The target is UPF0102 protein NSCAC_1430 from Candidatus Nitrosacidococcus tergens, or possibly one domain of it. Its site combines an exposed strand edge with a neighbouring, largely hydrophobic surface, and the binder is an 82-residue miniprotein.

Target sequence: MNKNMNKGIQAEQLACDYLLAYGLSLIQRNYRCPYGEIDLIMEDRDSLIFIEVRYRTHNSFGSALESITTIKQHKIITTAQHYLHKMERIDKPCRFDAIGITPKQGGNSRIIWLVNAFQLN

Starting binder: MSPLEQALERINRRAIRLISREFGISEEELRRLLSGAQIQDFVFELGVPARVDPDDPASIKALVRVHKENRDAFLEFLRRMQ

Backbone model:
């Protein structure tokens, strides 16, 4: 297992644990379809939350989240629409969040959770 | 500028405005002291997980409250940006 893949798995797990501790419920991890992939699908009360997790070694706050390109955002949205149709939940409220994780030497990883990071168009 | 980059800039602008009033430091001086960093980077540096909704005023106030409650660390953060 290469180093970058292992870090991505650790970041996704950290994000999942953080969101569970916050009070969200996990529905599914790593949903895939021909159009793309969604890292985490969570639920908050009656809303579905599609979550992109980014891991960066850079120190600046924005660099982890800013790496989510417009093309990637579109793929995430299309994949979410596929999920909603397949699971017959098209009428369920949903949103798209982003979590950025940056390692911190000698301490806890830095976590930022941006609610409504992008939207359906 | 992408929608995500626009969201991050809205957080920065709104938080700077509130922190300026709270700390008595002009917005211009805060931006100068930040040296290109965003004001919310302080919360990220603390290692305290941060949840931010860029379009919810209560969320922006909560972000600012972290700066208020950690005044000395925030002032040191600004000094380090120099």
């Amino acid at each position: 297992m290469n180093k970058n893949m292992n870090k991505g798995i650790q970041a996704e797990q950290l994000a999942c644990d953080y969101l569970l501790a916050y009070g969200l419920s996990l529905i599914q991890r790593n949903y895939r379809c021909p159009y793309g992939e969604i890292d985490l699908i969570m639920e908050d009360r009656d809303s579905l939350i599609f979550i992109e997790v980014r891991y960066r070694t850079h120190n600046s706050f924005g660099s982890a989240l800013e790496s989510i390109t417009t093309i990637k955002q579109h793929k995430i949205i299309t994949t979410a629409q596929h999920y909603l149709h397949k699971m017959e939940r098209i009428d369920k409220p949903c949103r798209f969040d982003a979590i950025g994780i940056t390692p911190k030497q000698g301490g806890n990883s830095r976590i930022i959770w941006l609610v409504n990071a992008f939207q359906l168009n | 500028m992408s929608p995500l980059e626009q969201a991050l800039e809205r957080i920065n602008r709104r938080a700077i405005r509130l922190i300026s009033r709270e700390f008595g430091i002009s917005e211009e001086e805060l931006r100068r002291l930040l040296s290109g960093a965003q004001i919310q980077d302080f919360v990220f540096e603390l290692g305290v997980p941060a949840r931010v909704d860029p379009d919810d005023p209560a969320s922006i106030k909560a972000l600012v409250r972290v700066h208020k409650e950690n005044r000395d660390a925030f002032l040191e953060f600004l000094r380090r940006m120099q």

At the outset, binder residues 50 to 52 pair with the target strand at Ile111, Trp113 and Val115. The binder's third helix lies against target Phe61, and its first helix reaches target Leu65 and Ile68. All structures and binding effects described here are computed, and only experiments could confirm them. Each round edits the template, the best design so far, and is judged against it.

The first round is Leu8→Ala, in the binder's first helix, where the leucine packs against target Phe61. The result is a predicted loss, and the edit is dropped. The variant has no reliable pose to inspect, but alanine probably leaves too little side chain to cover this hydrophobic surface.

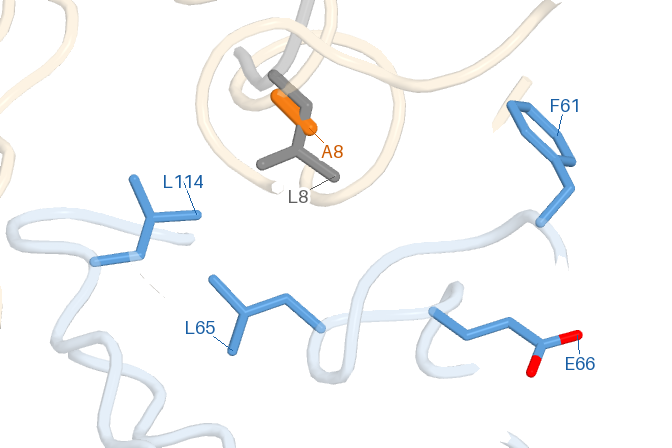
Leu8→Ala near target Phe61, Leu65, Glu66 and Leu114, with the old side chain gray, the new one orange and target residues blue. Here and below, any dashes link polar atoms that lie close in one sampled model; some don't hold up in repeat predictions, and the text doesn't count them.

Gly47→Leu changes a binder loop residue that only grazes target Lys104. The modelled interaction gets much weaker, and glycine stays. No dependable placement emerges, so contacts cannot explain the result. The loop leading into the binder's strand may need a backbone shape that glycine adopts easily.

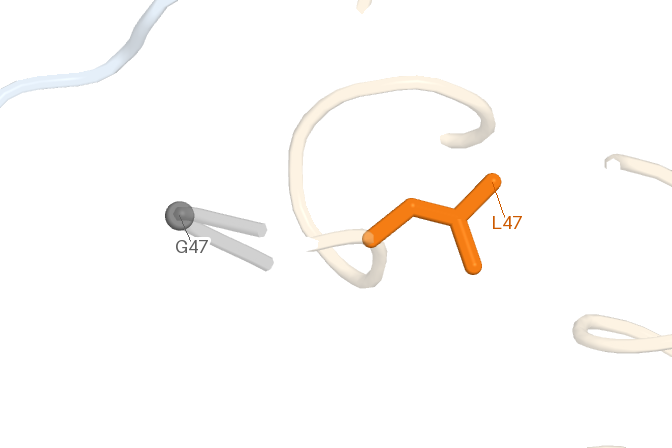
Gly47→Leu, with the variant laid onto the earlier design's pose and no target residue close enough to draw.

In the third helix, Gln40→Leu replaces a polar side chain resting on target Phe61. This variant outperforms the template in silico and takes its place. Leu40 packs against target Ile112, and a nonpolar side chain plausibly suits the space between these hydrophobic residues. Farther off, binder Ser2 gains contact with target Thr70 and a hydrogen bond to Gln73, while binder Leu4 reaches target Phe118.

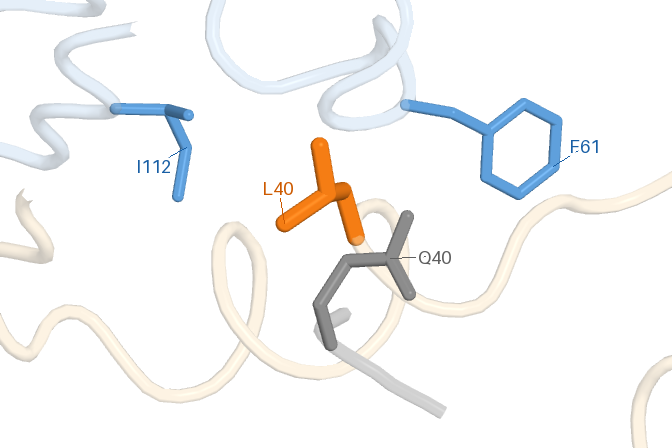
Gln40→Leu beside target Phe61 and Ile112.

Next comes Leu4→Tyr. This first-helix leucine sits among target Leu65, Ile68, Ala117 and Phe118, and its backbone hydrogen-bonds to Gln73 and Ala117. The variant underperforms in silico, so leucine remains. Tyrosine hydrogen-bonds to the backbone of target Leu65 and spreads onto Glu66, Ser67, Ala98 and Leu114, but gives up Phe118 and the earlier backbone bonds. The larger ring seems to shift how the helix sits, so its wider reach brings no benefit.

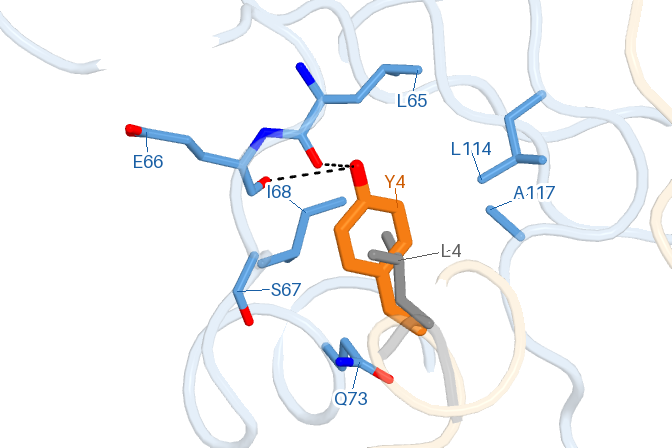
Leu4→Tyr among target Leu65, Glu66, Ser67, Ile68, Gln73, Leu114 and Ala117.

Phe44→Arg swaps a third-helix ring that lies against target Phe61, Ile101, Thr102, Arg110, Ile111 and Ile112. A predicted loss follows, and the template is unchanged. Arginine touches only target Asn59, Arg110 and Ile112, and binder Leu40 also loses its contact with Ile112. The charged chain probably fills this pocket less well than the ring, and it brings a like charge toward Arg110.

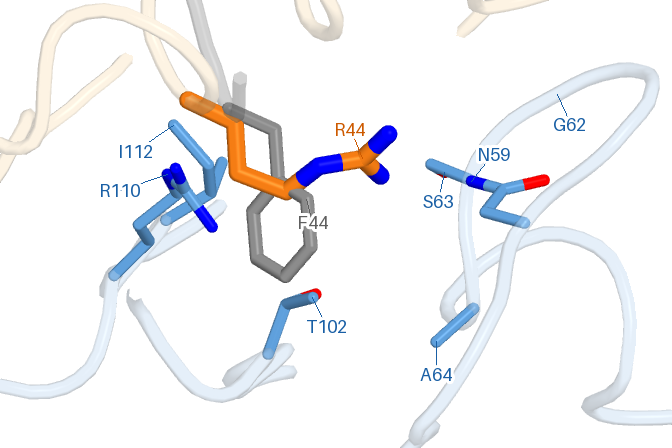
Phe44→Arg with target Asn59, Thr102, Arg110 and Ile112 among the surrounding residues.

Glu45→Asp shortens the adjacent binder residue, which forms a salt bridge with target Arg110 in the starting design but only brushes it in this template. The prediction is essentially unchanged, and glutamate is retained. Aspartate makes the same marginal contact, suggesting that this charge pair contributes little.

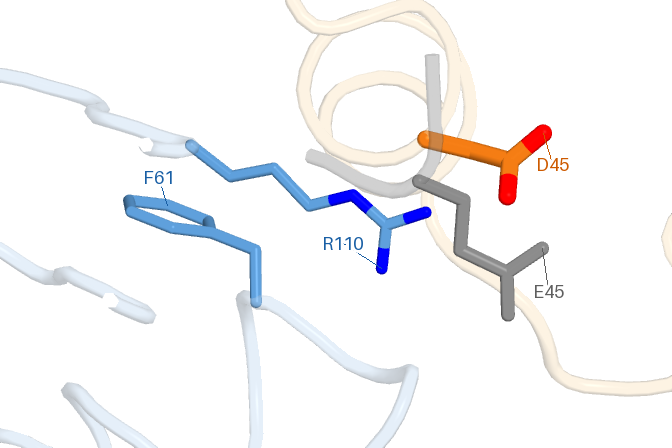
Glu45→Asp near target Phe61 and Arg110.

Gly47→Gln returns to the binder loop, where glycine now lies just within reach of target Ser109 and Arg110. The modelled interaction weakens, and the edit is set aside. Glutamine packs on Arg110, but contacts elsewhere disappear, including the hydrogen bond from binder Gln38 to target Glu66. With both a polar and a nonpolar replacement faring worse, the likelier explanation is a need for glycine's backbone freedom or small size.

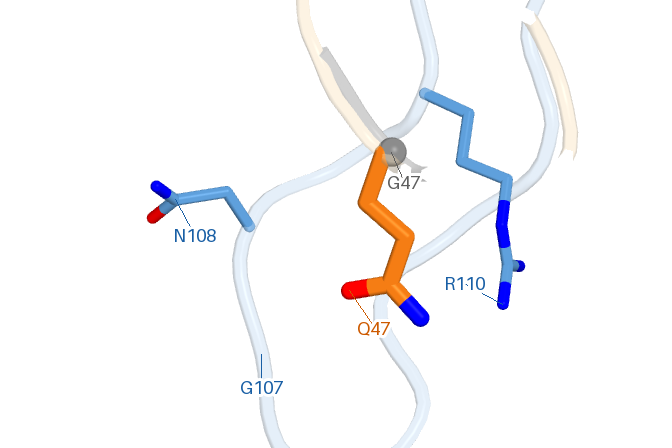
Gly47→Gln near target Gly107, Asn108 and Arg110.

On the binder's strand, Ala50→Met alters a residue whose backbone hydrogen-bonds to target Ile111 and Trp113. It yields a predicted gain, and Met50 enters the template. The same backbone bonds persist, no new steady contact appears, and binder Ser2 loses touch with target Thr70. The contacts leave the gain unexplained, though methionine's greater tendency to form strands may help.

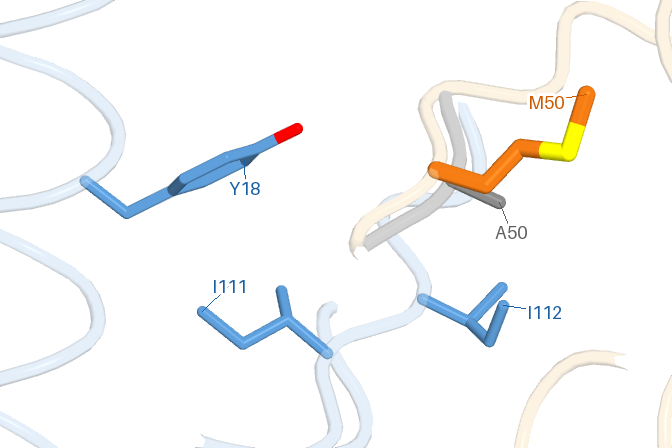
Ala50→Met beside target Tyr18, Ile111 and Ile112.

Leu40→Met puts a longer, unbranched side chain where the binder's leucine currently rests on target Phe61. In silico it underperforms, and Leu40 is kept. Methionine touches both Phe61 and Ile112, so lost contact is not the explanation. Leucine's more compact, less flexible shape may simply fit better.

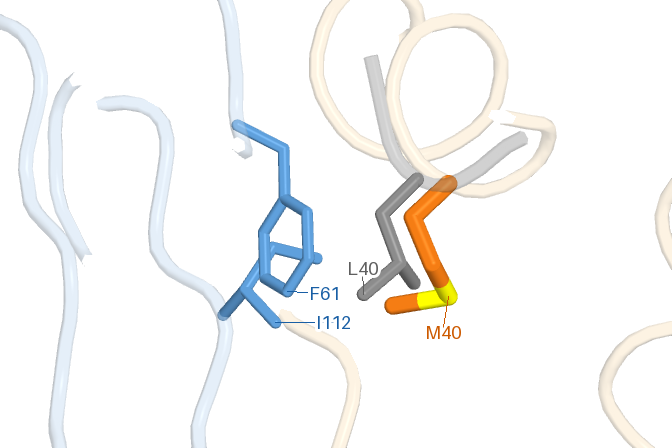
Leu40→Met beside target Phe61 and Ile112.

Glu45→Lys reverses the charge of the binder residue that skims target Arg110. The modelled interaction holds about level, and the edit is not adopted. Lysine rests on target Asn59 instead, while binder Val52 gains contact with target Leu114 and binder Gln38 loses its bond to target Glu66. Tolerance of either charge suggests that position 45 is peripheral.

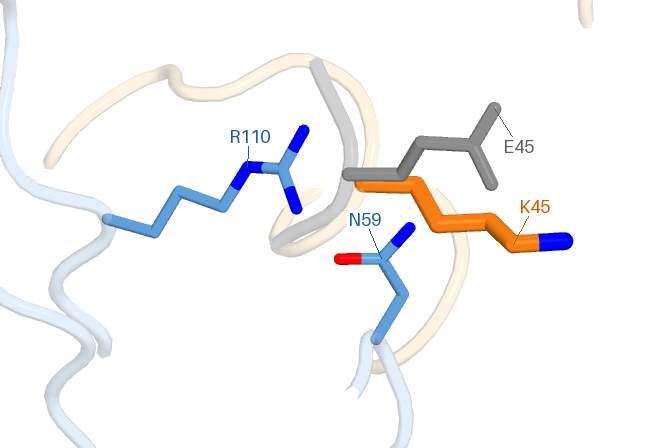
Glu45→Lys near target Asn59 and Arg110.

With Phe44→Leu, an aliphatic side chain replaces the binder ring, which in this template contacts target Asn59, Phe61, Gly100, Ile101, Arg110, Ile111 and Ile112. The outcome is a predicted loss, so phenylalanine stays. Leucine packs only on Arg110 and Ile112 and adds a backbone hydrogen bond to Arg110, while binder Asp41 loses its bond to the backbone of target Gly62. Taken with the arginine result, this suggests that the pocket needs a broad ring and that hydrophobicity alone is insufficient.

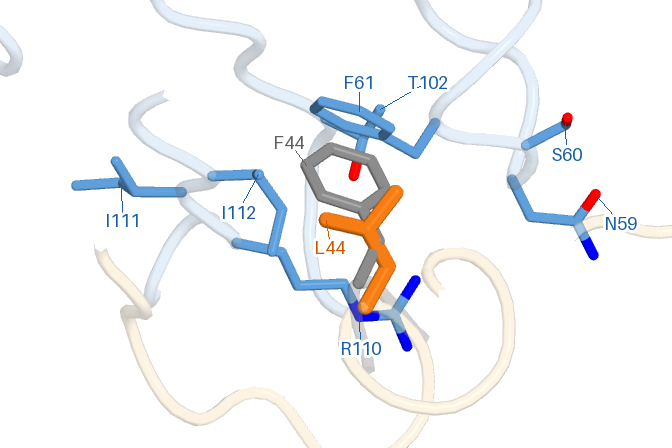
Phe44→Leu among target Asn59, Ser60, Phe61, Thr102, Arg110, Ile111 and Ile112.

Glu5→Asn removes a charge from the first helix. This glutamate starts out near the similarly charged target Glu66 but has no steady target contact in the template. There is no appreciable predicted change, and Glu5 remains. Asparagine scarcely reaches Glu66, so there was probably little repulsion to relieve.

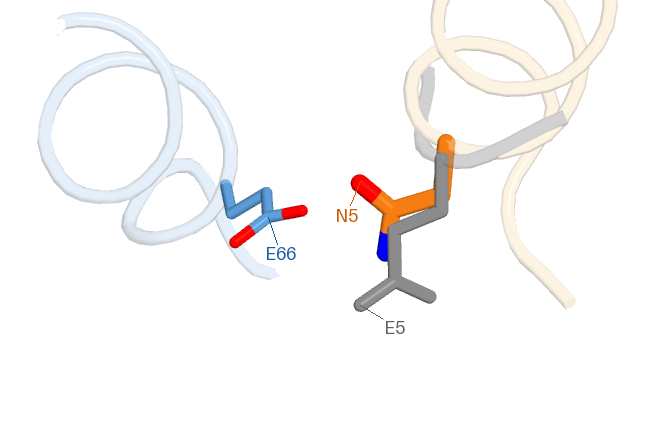
Glu5→Asn near target Glu66.

Near the binder's N-terminus, Pro3→Gln replaces a proline that packs against target Phe118. The modelled interaction gets stronger, and the variant becomes the template. Glutamine keeps the Phe118 contact and adds a hydrogen bond to the backbone of target Gln119. That bond, which proline's side chain cannot make, is a plausible source of the gain.

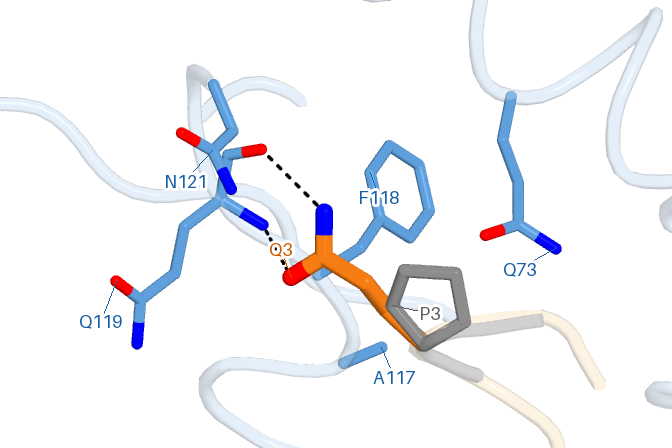
Pro3→Gln near target Gln73, Ala117, Phe118, Gln119 and Asn121.

Leu4→Pro revisits the binder leucine nestled among target Leu65, Ile68, Ala117 and Phe118. It underperforms the template in silico and is discarded. Proline retains only Ile68 and Phe118. Its neighbours rearrange too: binder Gln3 meets target Gln73 as Ser2 loses its bond there, and binder Leu8 trades target Leu114 for Phe61. Proline appears too short for the pocket, just as tyrosine appears too bulky.

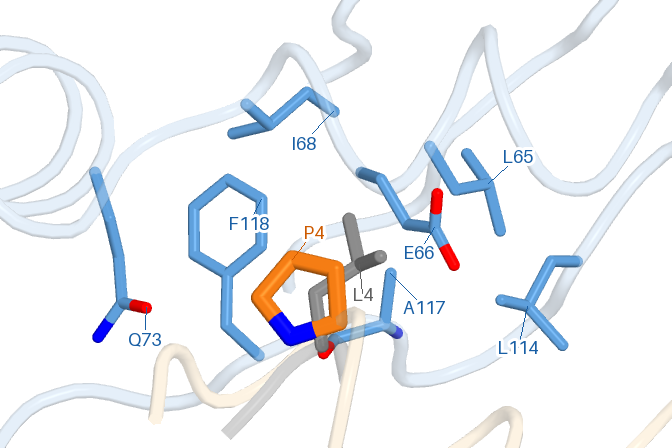
Leu4→Pro among target Leu65, Glu66, Ile68, Gln73, Leu114, Ala117 and Phe118.

Gln3→His exchanges the binder amide that lies on target Phe118 and bonds to the Gln119 backbone. The modelled interaction gets weaker, leaving Gln3 in place. Histidine still packs on Phe118 but lacks the hydrogen bond, and binder Leu4 slips off Phe118. Since proline also lacks that bond, glutamine's reach to the backbone is likely what sets it apart.

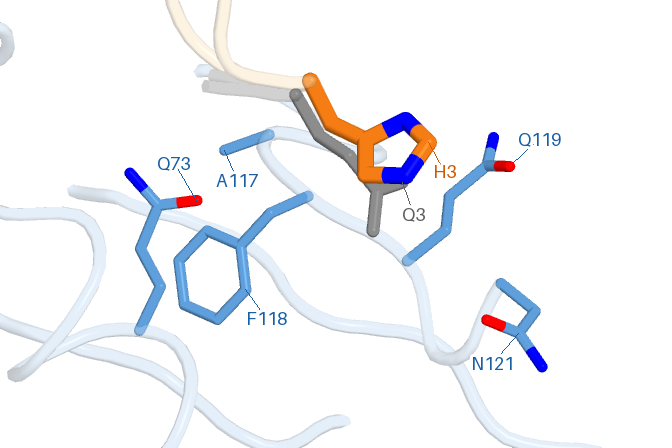
Gln3→His near target Gln73, Ala117, Phe118, Gln119 and Asn121.

Pro49→Val alters the loop residue just before the binder's strand, where proline touches target Tyr18. This brings a predicted loss, and proline is retained. Valine keeps Tyr18 and adds target Ile111, but binder Phe44 loses its own Ile111 contact. Proline's rigidity may help hold the helix and strand in their relative positions.

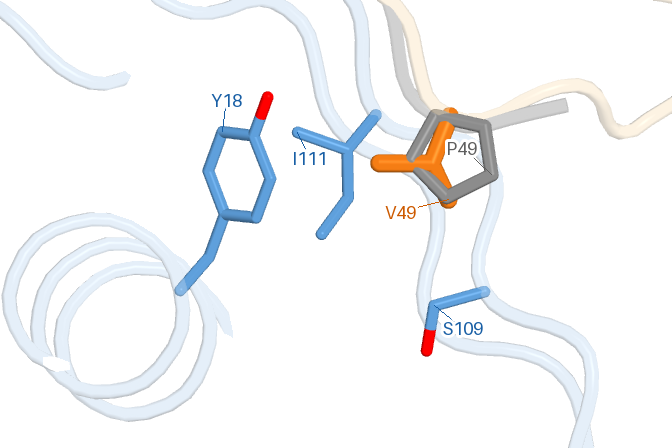
Pro49→Val near target Tyr18, Ser109 and Ile111.

The best design overall carries Gln40→Leu, Ala50→Met and Pro3→Gln. It far outperforms the starting binder in silico, and its interface is predicted with confidence.

Final binder: MSQLEQALERINRRAIRLISREFGISEEELRRLLSGAQILDFVFELGVPMRVDPDDPASIKALVRVHKENRDAFLEFLRRMQ

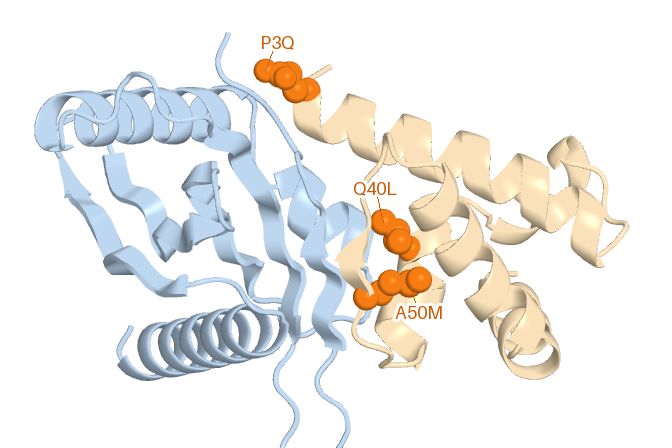
The whole final complex, with the target pale blue, the binder pale orange and the side chains that differ from the start as orange spheres.

For this target, the predictions favor a paired strand flanked by closely fitted hydrophobic side chains. Binder Met50 and Val52 make the backbone bonds to target Ile111, Trp113 and Val115, with methionine preferred over alanine at 50. Binder Arg51 adds packing on target Trp113 and a hydrogen bond to Tyr22, although it was never varied. The third helix is best served by an aromatic ring at 44 and leucine at 40, covering target Phe61 and Ile112. The first helix does best with leucine at 4, against target Leu65, Ile68, Ala117 and Phe118, leucine at 8, and glutamine at 3 to reach the target's Gln119 backbone.

The same predictions argue against replacing binder Gly47 or Pro49, shrinking Leu8, putting tyrosine or proline at 4, or giving up the ring at 44. Charge changes at binder positions 5 and 45 make little computed difference. Extra contacts alone are a poor guide, since Tyr4, Met40 and Val49 each touch new target residues and still underperform in silico.